# Substitutions at the interface of a nanobody designed against YabP

The target was sporulation protein YabP from an Oscillospiraceae bacterium, possibly a single domain of it.

Target sequence: MDGGVFMQNNSIAAPQNIVMENRKNLRVSGVKDIDSFTETRIVLSTIMGELVIRGEDLHVTALDAETGDFSMTGNISSCVYSRKSVMDGPIKKLFR

Starting nanobody (VHH): QVQLQESGGGLVQPGGSLRLSCAASGRLPSNYIASWFRQAPGKEREFVAVALGSGGKTFYADSVQGRFTVSRDDAKNTVYLQMNSLKPEDTAVYYCAISQPYGGGGYNEYWGQGTQVTVSS

Here is the predicted structure of the unmutated complex.
């Protein structure tokens, strides 16, 4: 029996969890950074893409960059992974 | 337990500057989040600025963007709000708030008593 066969593993994707309670509290794992923040809109860079949170009275309550744990409060209206294009933004203006 | 004491408020003319301080008692881990809020007479409390973690990003309400700067001095256990180009609309009680995570997505939240800022000629 060749031990090398058992050492060849499929990669295991890091899990991401999003937990929203009462549309007031949100916890997200796998967060890399906060790209922007206002009381009505928070944009997170995560291991699974950009996550956009909209609402009112939004506040960040925890961000642990080493564990990737993010917490926030507020009146949450949506929590959506954004769709991205390589042509979005200023570069798109330059290409025809 | 953490207690917060704001200082640095006062009366200032339009166009002037003030620097608010928020001194924290006790130890704060480097990943705490510091925020400033304000409340004008007859209005709801509103967000002003936030500083994420030691050396972390800062974010501001649109109404103060470019005029106010939040910063932290972790050696002195103190959070600052530098307020420049002050306007009468900035008149409010300013509150310091600190959020201290304790794992599992939980956090403790502490608030100061507030310091009055009045912008008037």
């Amino acid at each position: 029996m060749d031990g090398g066969v058992f050492m060849q593993n499929n990669s295991i994707a890091a899990p991401q969890n999003i937990v929203m309670e009462n549309r007031k509290n949100l916890r997200v794992s796998g967060v890399k950074d906060i790209d922007s923040f206002t009381e009505t809109r928070i944009v997170l860079s995560t291991i699974m893409g950009e996550l956009v949170i909209r609402g009112e009275d939004l506040h960040v309550t925890a961000l642990d960059a080493e564990t990737g744990d993010f917490s926030m409060t507020g009146n949450i209206s949506s929590c959506v992974y954004s769709r991205k294009s390589v042509m979005d933004g200023p570069i798109k203006k330059l290409f025809r | 337990q953490v207690q917060l004491q704001e200082s640095g408020g006062g009366l200032v003319q339009p166009g002037g500057s003030l620097r608010l301080s928020c001194a924290a008692s006790g130890r704060l881990p480097s990943n705490y989040i510091a925020s400033w809020f304000r409340q004008a007479p007859g209005k709801e409390r509103e967000f002003v600025a936030v500083a994420l973690g030691s050396g972390g990003k800062t974010f501001y309400a649109d109404s103060v963007q470019g005029r106010f700067t939040v910063s932290r001095d972790d050696a002195k256990n103190t959070v600052y709000l530098q307020m420049n180009s002050l306007k009468p609309e900035d008149t409010a009680v300013y509150y310091c708030a600190i959020s201290q995570p304790y794992g599992g997505g939980g956090y403790n939240e502490y608030w100061g008593q507030g310091t009055q800022v009045t912008v008037s000629s």

The site lay mostly on the target's strands, centered on D33 to F37 and H59 to D64, and also took in N25, R27, T73 and the loop residue E39. In the starting design, the binder's CDR2 mainly faced the first stretch, while CDR1 and CDR3 faced the second. Binder framework residues F37 and F47 also touched the target.

Every structure and binding effect described here was computed rather than measured. Numbering is sequential along each chain and follows no antibody scheme. Each variant was built from, and compared with, the best design so far, called the parent sequence.

## 1. N31G + Q100G

With N31G + Q100G, predicted affinity decreased, and the starting design remained the parent sequence. Binder N31 in CDR1 had only grazed target L63 and D64, and Q100 in CDR3 had no lasting contact. The variant could not be placed reliably on the target, and such sparse contacts did not explain the loss.

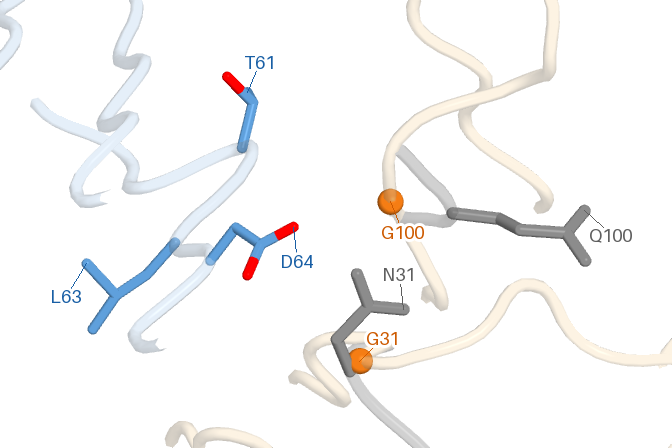
N31G + Q100G overlaid on the parent's pose, with old side chains in gray, new ones in orange and target T61, L63 and D64 in blue. These views use one predicted model apiece and draw its polar contacts as dashes; some don't hold up in repeat predictions, and the text doesn't count them.

## 2. I33V + L52I

I33V + L52I was predicted to strengthen binding, and both substitutions were carried forward. In CDR1, the smaller valine kept isoleucine's contacts with target V60, T61 and A62. In CDR2, I52 rested against target I34 and V60, as leucine had, and also reached L63. Branching nearer the backbone may have fitted this nonpolar patch better, although neither substitution was tested alone.

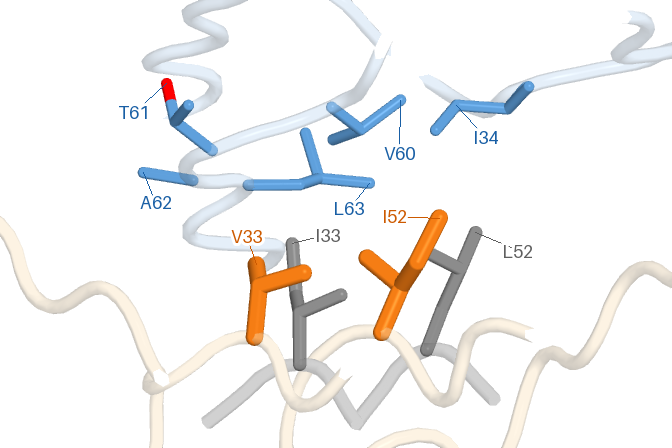
I33V + L52I beside target I34, V60, T61, A62 and L63.

## 3. F59Y + Y107I

The F59Y + Y107I variant was expected to be a much weaker binder and was set aside. Binder F59 in CDR2 had lain across target I34, S36 and F37, while Y107 in CDR3 had covered target T61 and T73. No dependable pose emerged. The added hydroxyl at 59 may have been costly to bury, or isoleucine may have lacked the reach of the ring at 107.

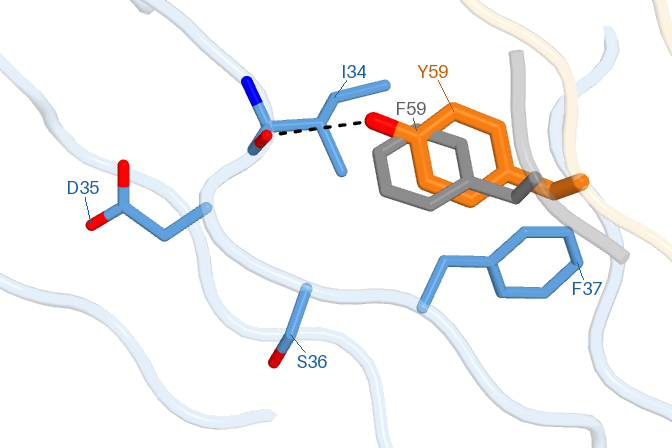
F59Y with target I34, D35, S36 and F37.

## 4. V50F + F59S

V50F + F59S was computed to be strongly unfavorable, so the parent sequence stood. Both CDR2 residues had touched target F37, with binder F59 also meeting I34 and S36. The new contacts could not be established. Serine probably gave up much of that nonpolar packing, and a ring at 50 may have crowded the space that valine filled.

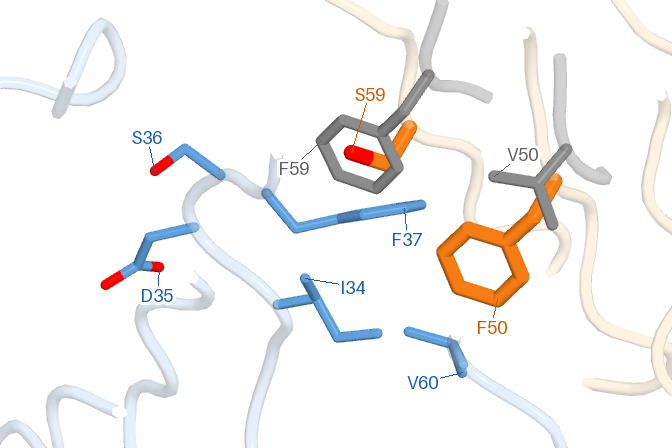
V50F + F59S near target I34 to F37 and V60.

## 5. F59M + S99Q

Predicted affinity decreased sharply with F59M + S99Q, and neither was kept. Binder S99 in CDR3 had sat against target T61 and hydrogen-bonded to its backbone. With no trustworthy model of the variant, the cause was a matter of inference. Glutamine may have been too long to make that bond, while flexible methionine lacked the flat face that F59 had offered to target I34, S36 and F37.

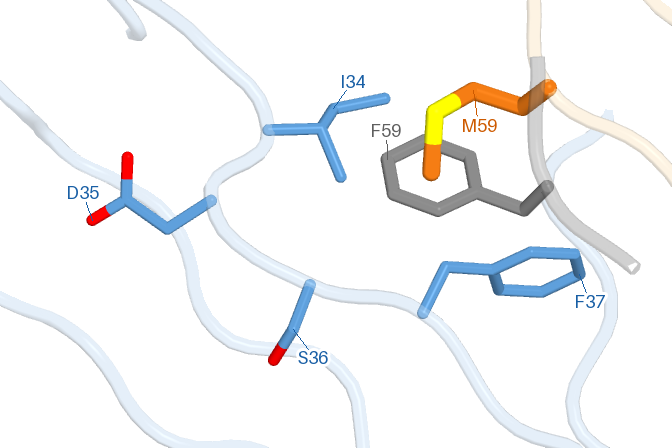
F59M alongside target I34 to F37.

## 6. I52K + S99R

I52K + S99R was predicted to be very harmful and was discarded. Binder I52 had nestled among target I34, V60 and L63, and S99 had bonded to the backbone of target T61. The variant's placement was uncertain. Burying a charge without a partner is costly, which may have counted against lysine on that nonpolar patch, and arginine was probably too large for serine's place.

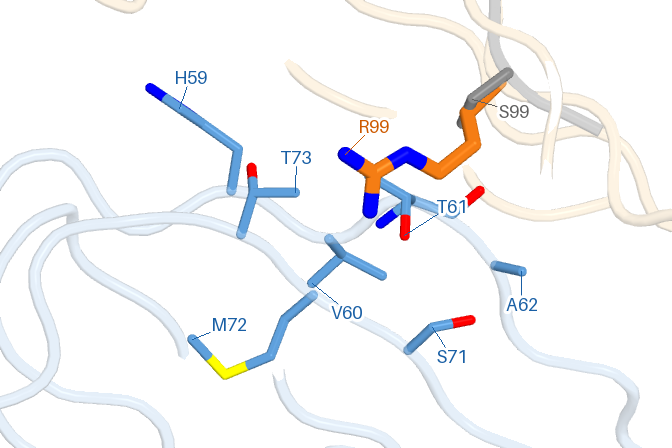
S99R overlaid on the parent's pose, near target H59 to A62 and S71 to T73.

## 7. F59L + G105W

F59L + G105W was predicted to weaken binding greatly, leaving the parent sequence unchanged. Binder G105 in CDR3 had just brushed target R27, and F59 had covered target I34, S36 and F37. No clear binding mode was found. Leucine, though nonpolar, may not have reproduced the ring's fit, or tryptophan may have forced CDR3 into another shape.

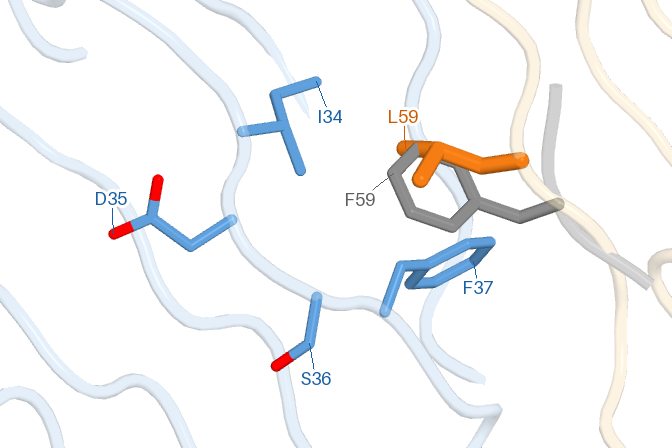
F59L next to target I34 to F37.

## 8. V33S + S99D

V33S + S99D was computed to be highly unfavorable and was dropped. The two binder positions had met the same target strand, V33 at V60, T61 and A62, and S99 at T61. The variant's own contacts were unresolved. Serine at 33 plausibly lost nonpolar packing, while aspartate at 99 would have brought a negative charge close to the strand's carbonyl oxygens.

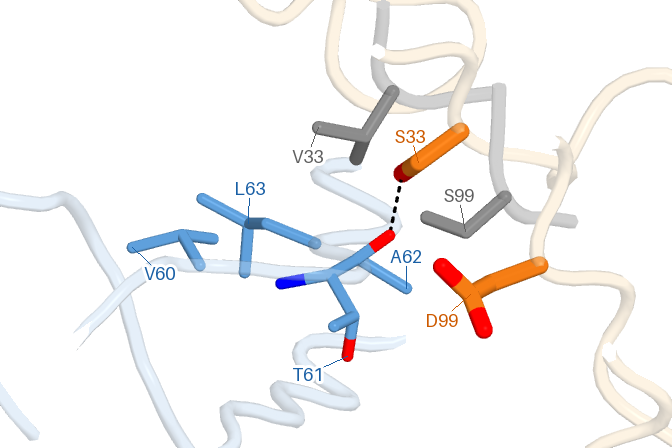
V33S + S99D with target V60, T61, A62 and L63.

## 9. F59E + Y107L

With F59E + Y107L, the nanobody was expected to be a far weaker binder, and the parent sequence was retained. The pair removed the binder rings that had covered target I34, S36 and F37 on one side and T61 and T73 on the other, and gave no reliable complex. Glutamate seemed a poor match for a partly nonpolar surface beside acidic target D35, though the loss of Y107 may also have mattered.

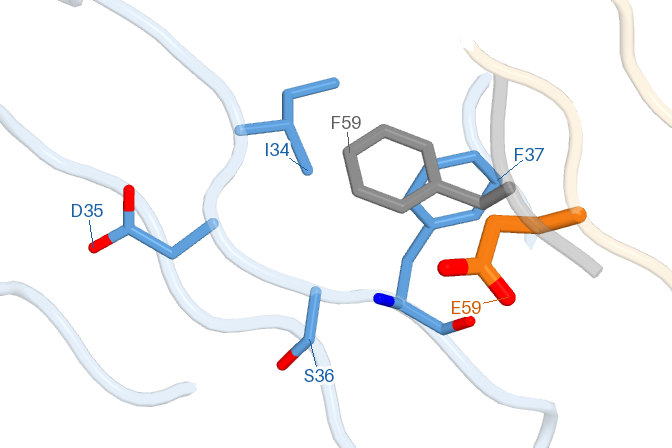
F59E beside target I34, D35, S36 and F37.

## 10. N31S + V33W

N31S + V33W brought a large decrease in predicted affinity and was not carried forward. In the current parent sequence, binder N31 touched target D64 and hydrogen-bonded to it, while V33 lay against target V60, T61 and A62. The variant could not be positioned with confidence. Tryptophan may have been too bulky where valine and isoleucine had fitted, but its effect could not be separated from that of N31S.

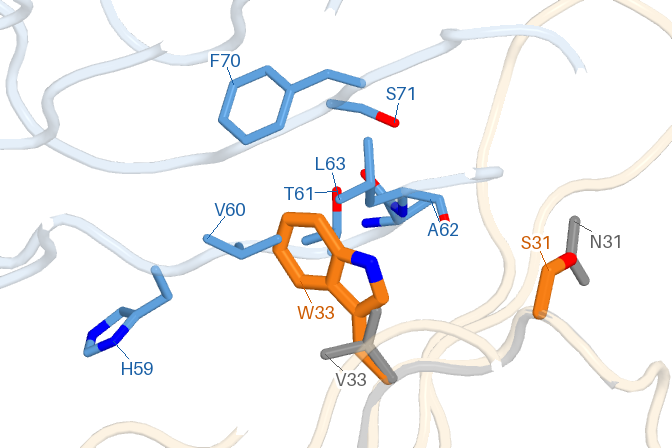
N31S + V33W overlaid on the parent's pose, with target H59 to L63, F70 and S71.

## 11. S99T + Q100G

S99T + Q100G was predicted to be helpful and gave the new parent sequence. Like serine, binder T99 rested on target T61 and hydrogen-bonded to its backbone. Binder Q100 had by now been grazing T61, and G100 lightly touched both T61 and A62.

Threonine keeps a hydroxyl close to the backbone and adds a methyl group, which may have tightened the fit, while glycine may have let CDR3 settle nearer the strand. Q100G had also been part of the losing variant 1, so its value may have depended on its neighbors.

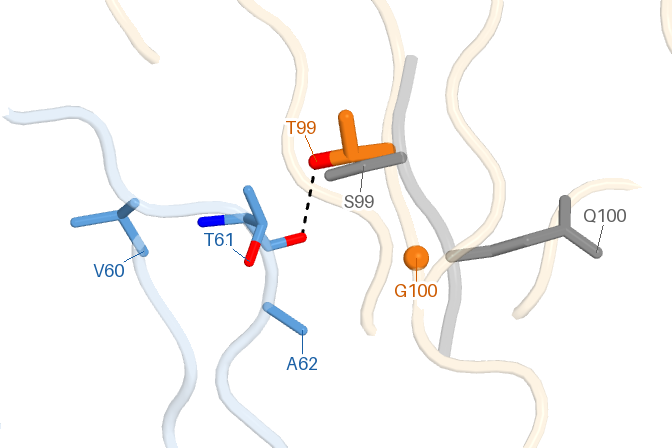
S99T + Q100G by target V60, T61 and A62.

## 12. V50Y + G105A

V50Y + G105A was predicted to weaken binding severely and was rejected. Binder V50 had abutted target F37, and G105 had only skimmed target R27. No convincing pose was obtained. As with phenylalanine in variant 4, a ring at 50 may have been too large. Alternatively, the loop may have needed backbone angles at 105 that only glycine adopts easily.

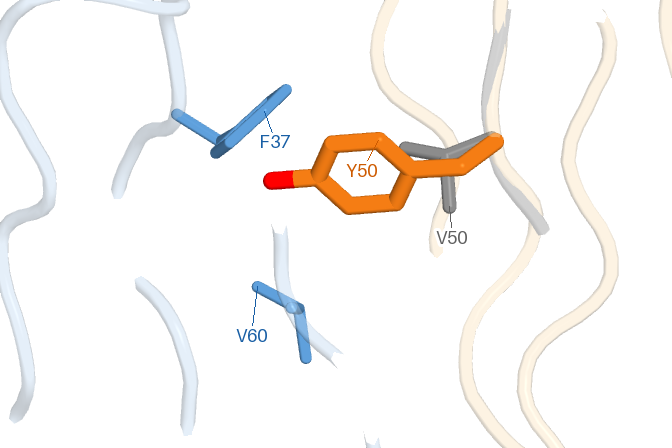
V50Y overlaid on the parent's pose, with target F37 and V60.

## 13. T99N + G105E

For T99N + G105E, predicted affinity decreased steeply, and the parent sequence stayed in place. The substitutions replaced binder T99, bonded to the backbone of target T61, and G105, at the fringe of target R27. The new arrangement was too uncertain to show whether glutamate paired with that arginine. Asparagine can form hydrogen bonds, but its amide may not have matched the geometry of threonine's hydroxyl.

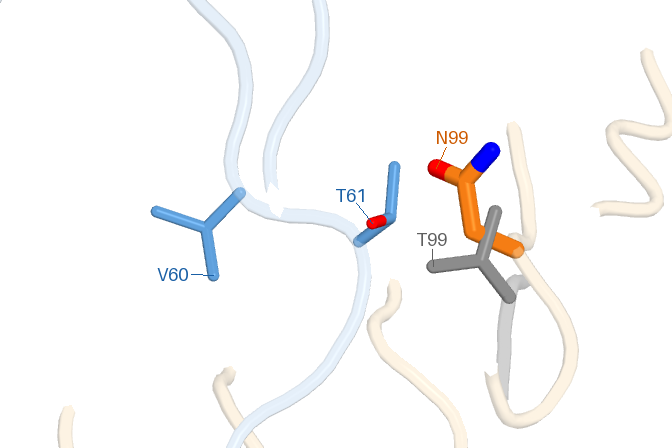
T99N near target V60 and T61.

## 14. V50A + T99I

V50A + T99I was predicted to be highly harmful, and both were left behind. The variant yielded no secure pose. Isoleucine branches like threonine but has no hydroxyl, so it probably forfeited the hydrogen bond to the backbone of target T61. Alanine at binder position 50 may also have been too short to keep valine's contact with target F37.

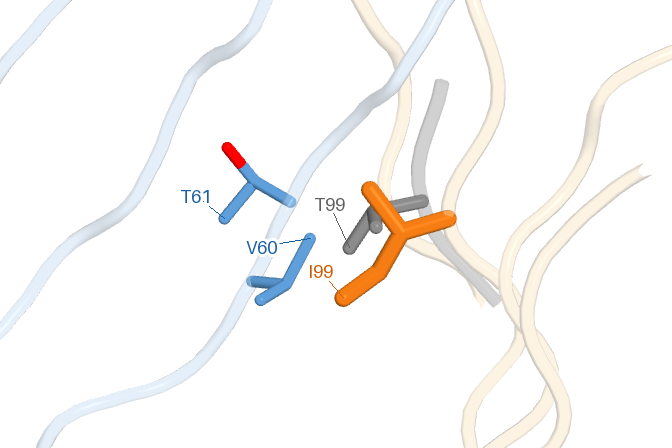
T99I beside target V60 and T61.

## 15. N31G + Y102G

Predicted affinity increased with N31G + Y102G, and both entered the parent sequence. Binder N31 had hydrogen-bonded to target D64, whereas G31 formed a backbone-to-backbone hydrogen bond with target L63. Glycine's freedom may have let CDR1 line up with the strand.

Position 102 in CDR3 had no persistent target contact before or after, so any contribution from it was probably indirect. Both substitutions from variant 1 were now present, suggesting that a losing pair can fare differently once its surroundings change.

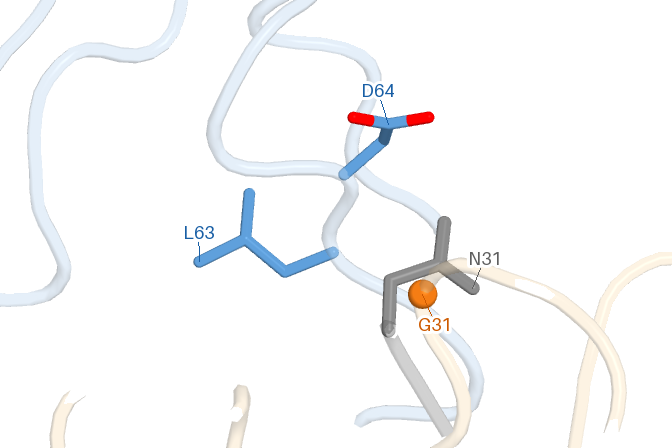
N31G with target L63 and D64.

## 16. K57Y + T99Q

K57Y + T99Q was computed to be very unfavorable and was not adopted. Binder K57 in CDR2 had formed a salt bridge with target D33, which neutral tyrosine could not replace. Glutamine at 99, as in variant 5, may have been too long for the bond to the backbone of target T61. The variant had no well-defined pose, and either loss could have dominated.

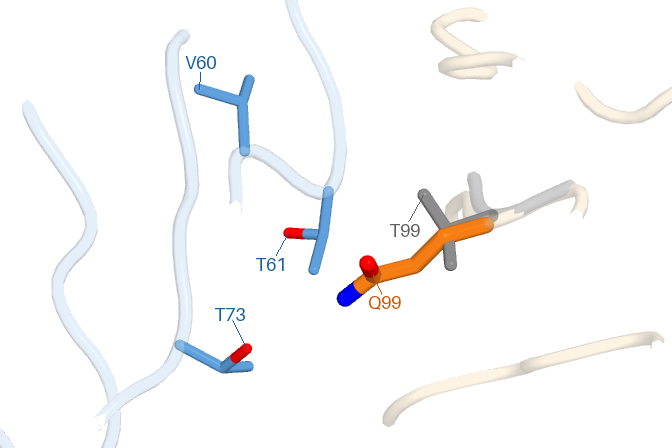
T99Q overlaid on the parent's pose, with target V60, T61 and T73.

## The resulting design and what the predictions favored

The best design was variant 15, which carried N31G + I33V + L52I + S99T + Q100G + Y102G. It was expected to be a much stronger binder than the starting nanobody, although its interface was modelled with only moderate confidence.

Final sequence: QVQLQESGGGLVQPGGSLRLSCAASGRLPSGYVASWFRQAPGKEREFVAVAIGSGGKTFYADSVQGRFTVSRDDAKNTVYLQMNSLKPEDTAVYYCAITGPGGGGGYNEYWGQGTQVTVSS

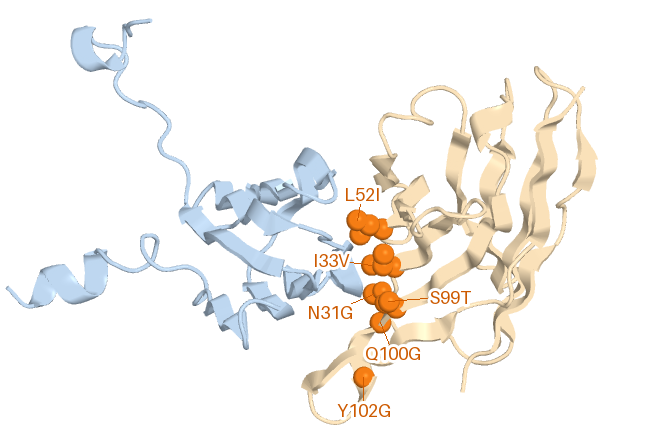
The whole final complex, with the target in pale blue, the binder in pale orange and the side chains that differ from the start as orange spheres.

Because all substitutions came in pairs, the preferences at single positions were inferred. The predictions favored small residues lying close along the target strand from V60 to L63. In the final model, binder G31 and G100 made backbone-to-backbone hydrogen bonds with target L63 and T61, respectively, and T99 also bonded to the T61 backbone. Position 99 appeared to need a short hydroxyl side chain, since every variant without serine or threonine there fared far worse.

Around those bonds, the predictions favored medium-sized, branched nonpolar side chains: binder V33 on target V60 to A62, V50 on target F37, and I52 on target I34, V60 and L63. They also favored keeping binder F59 over target I34 to F37, Y107 over target T61 and T73, and the positive K57 beside target D33. Binder framework residues F37 and F47 added packing but were never varied.

The changes to avoid, by these predictions, were bulky rings or very small side chains at binder positions 33 and 50, charges at 52, 59 or 99, and the replacement of F59, G105 or Y107.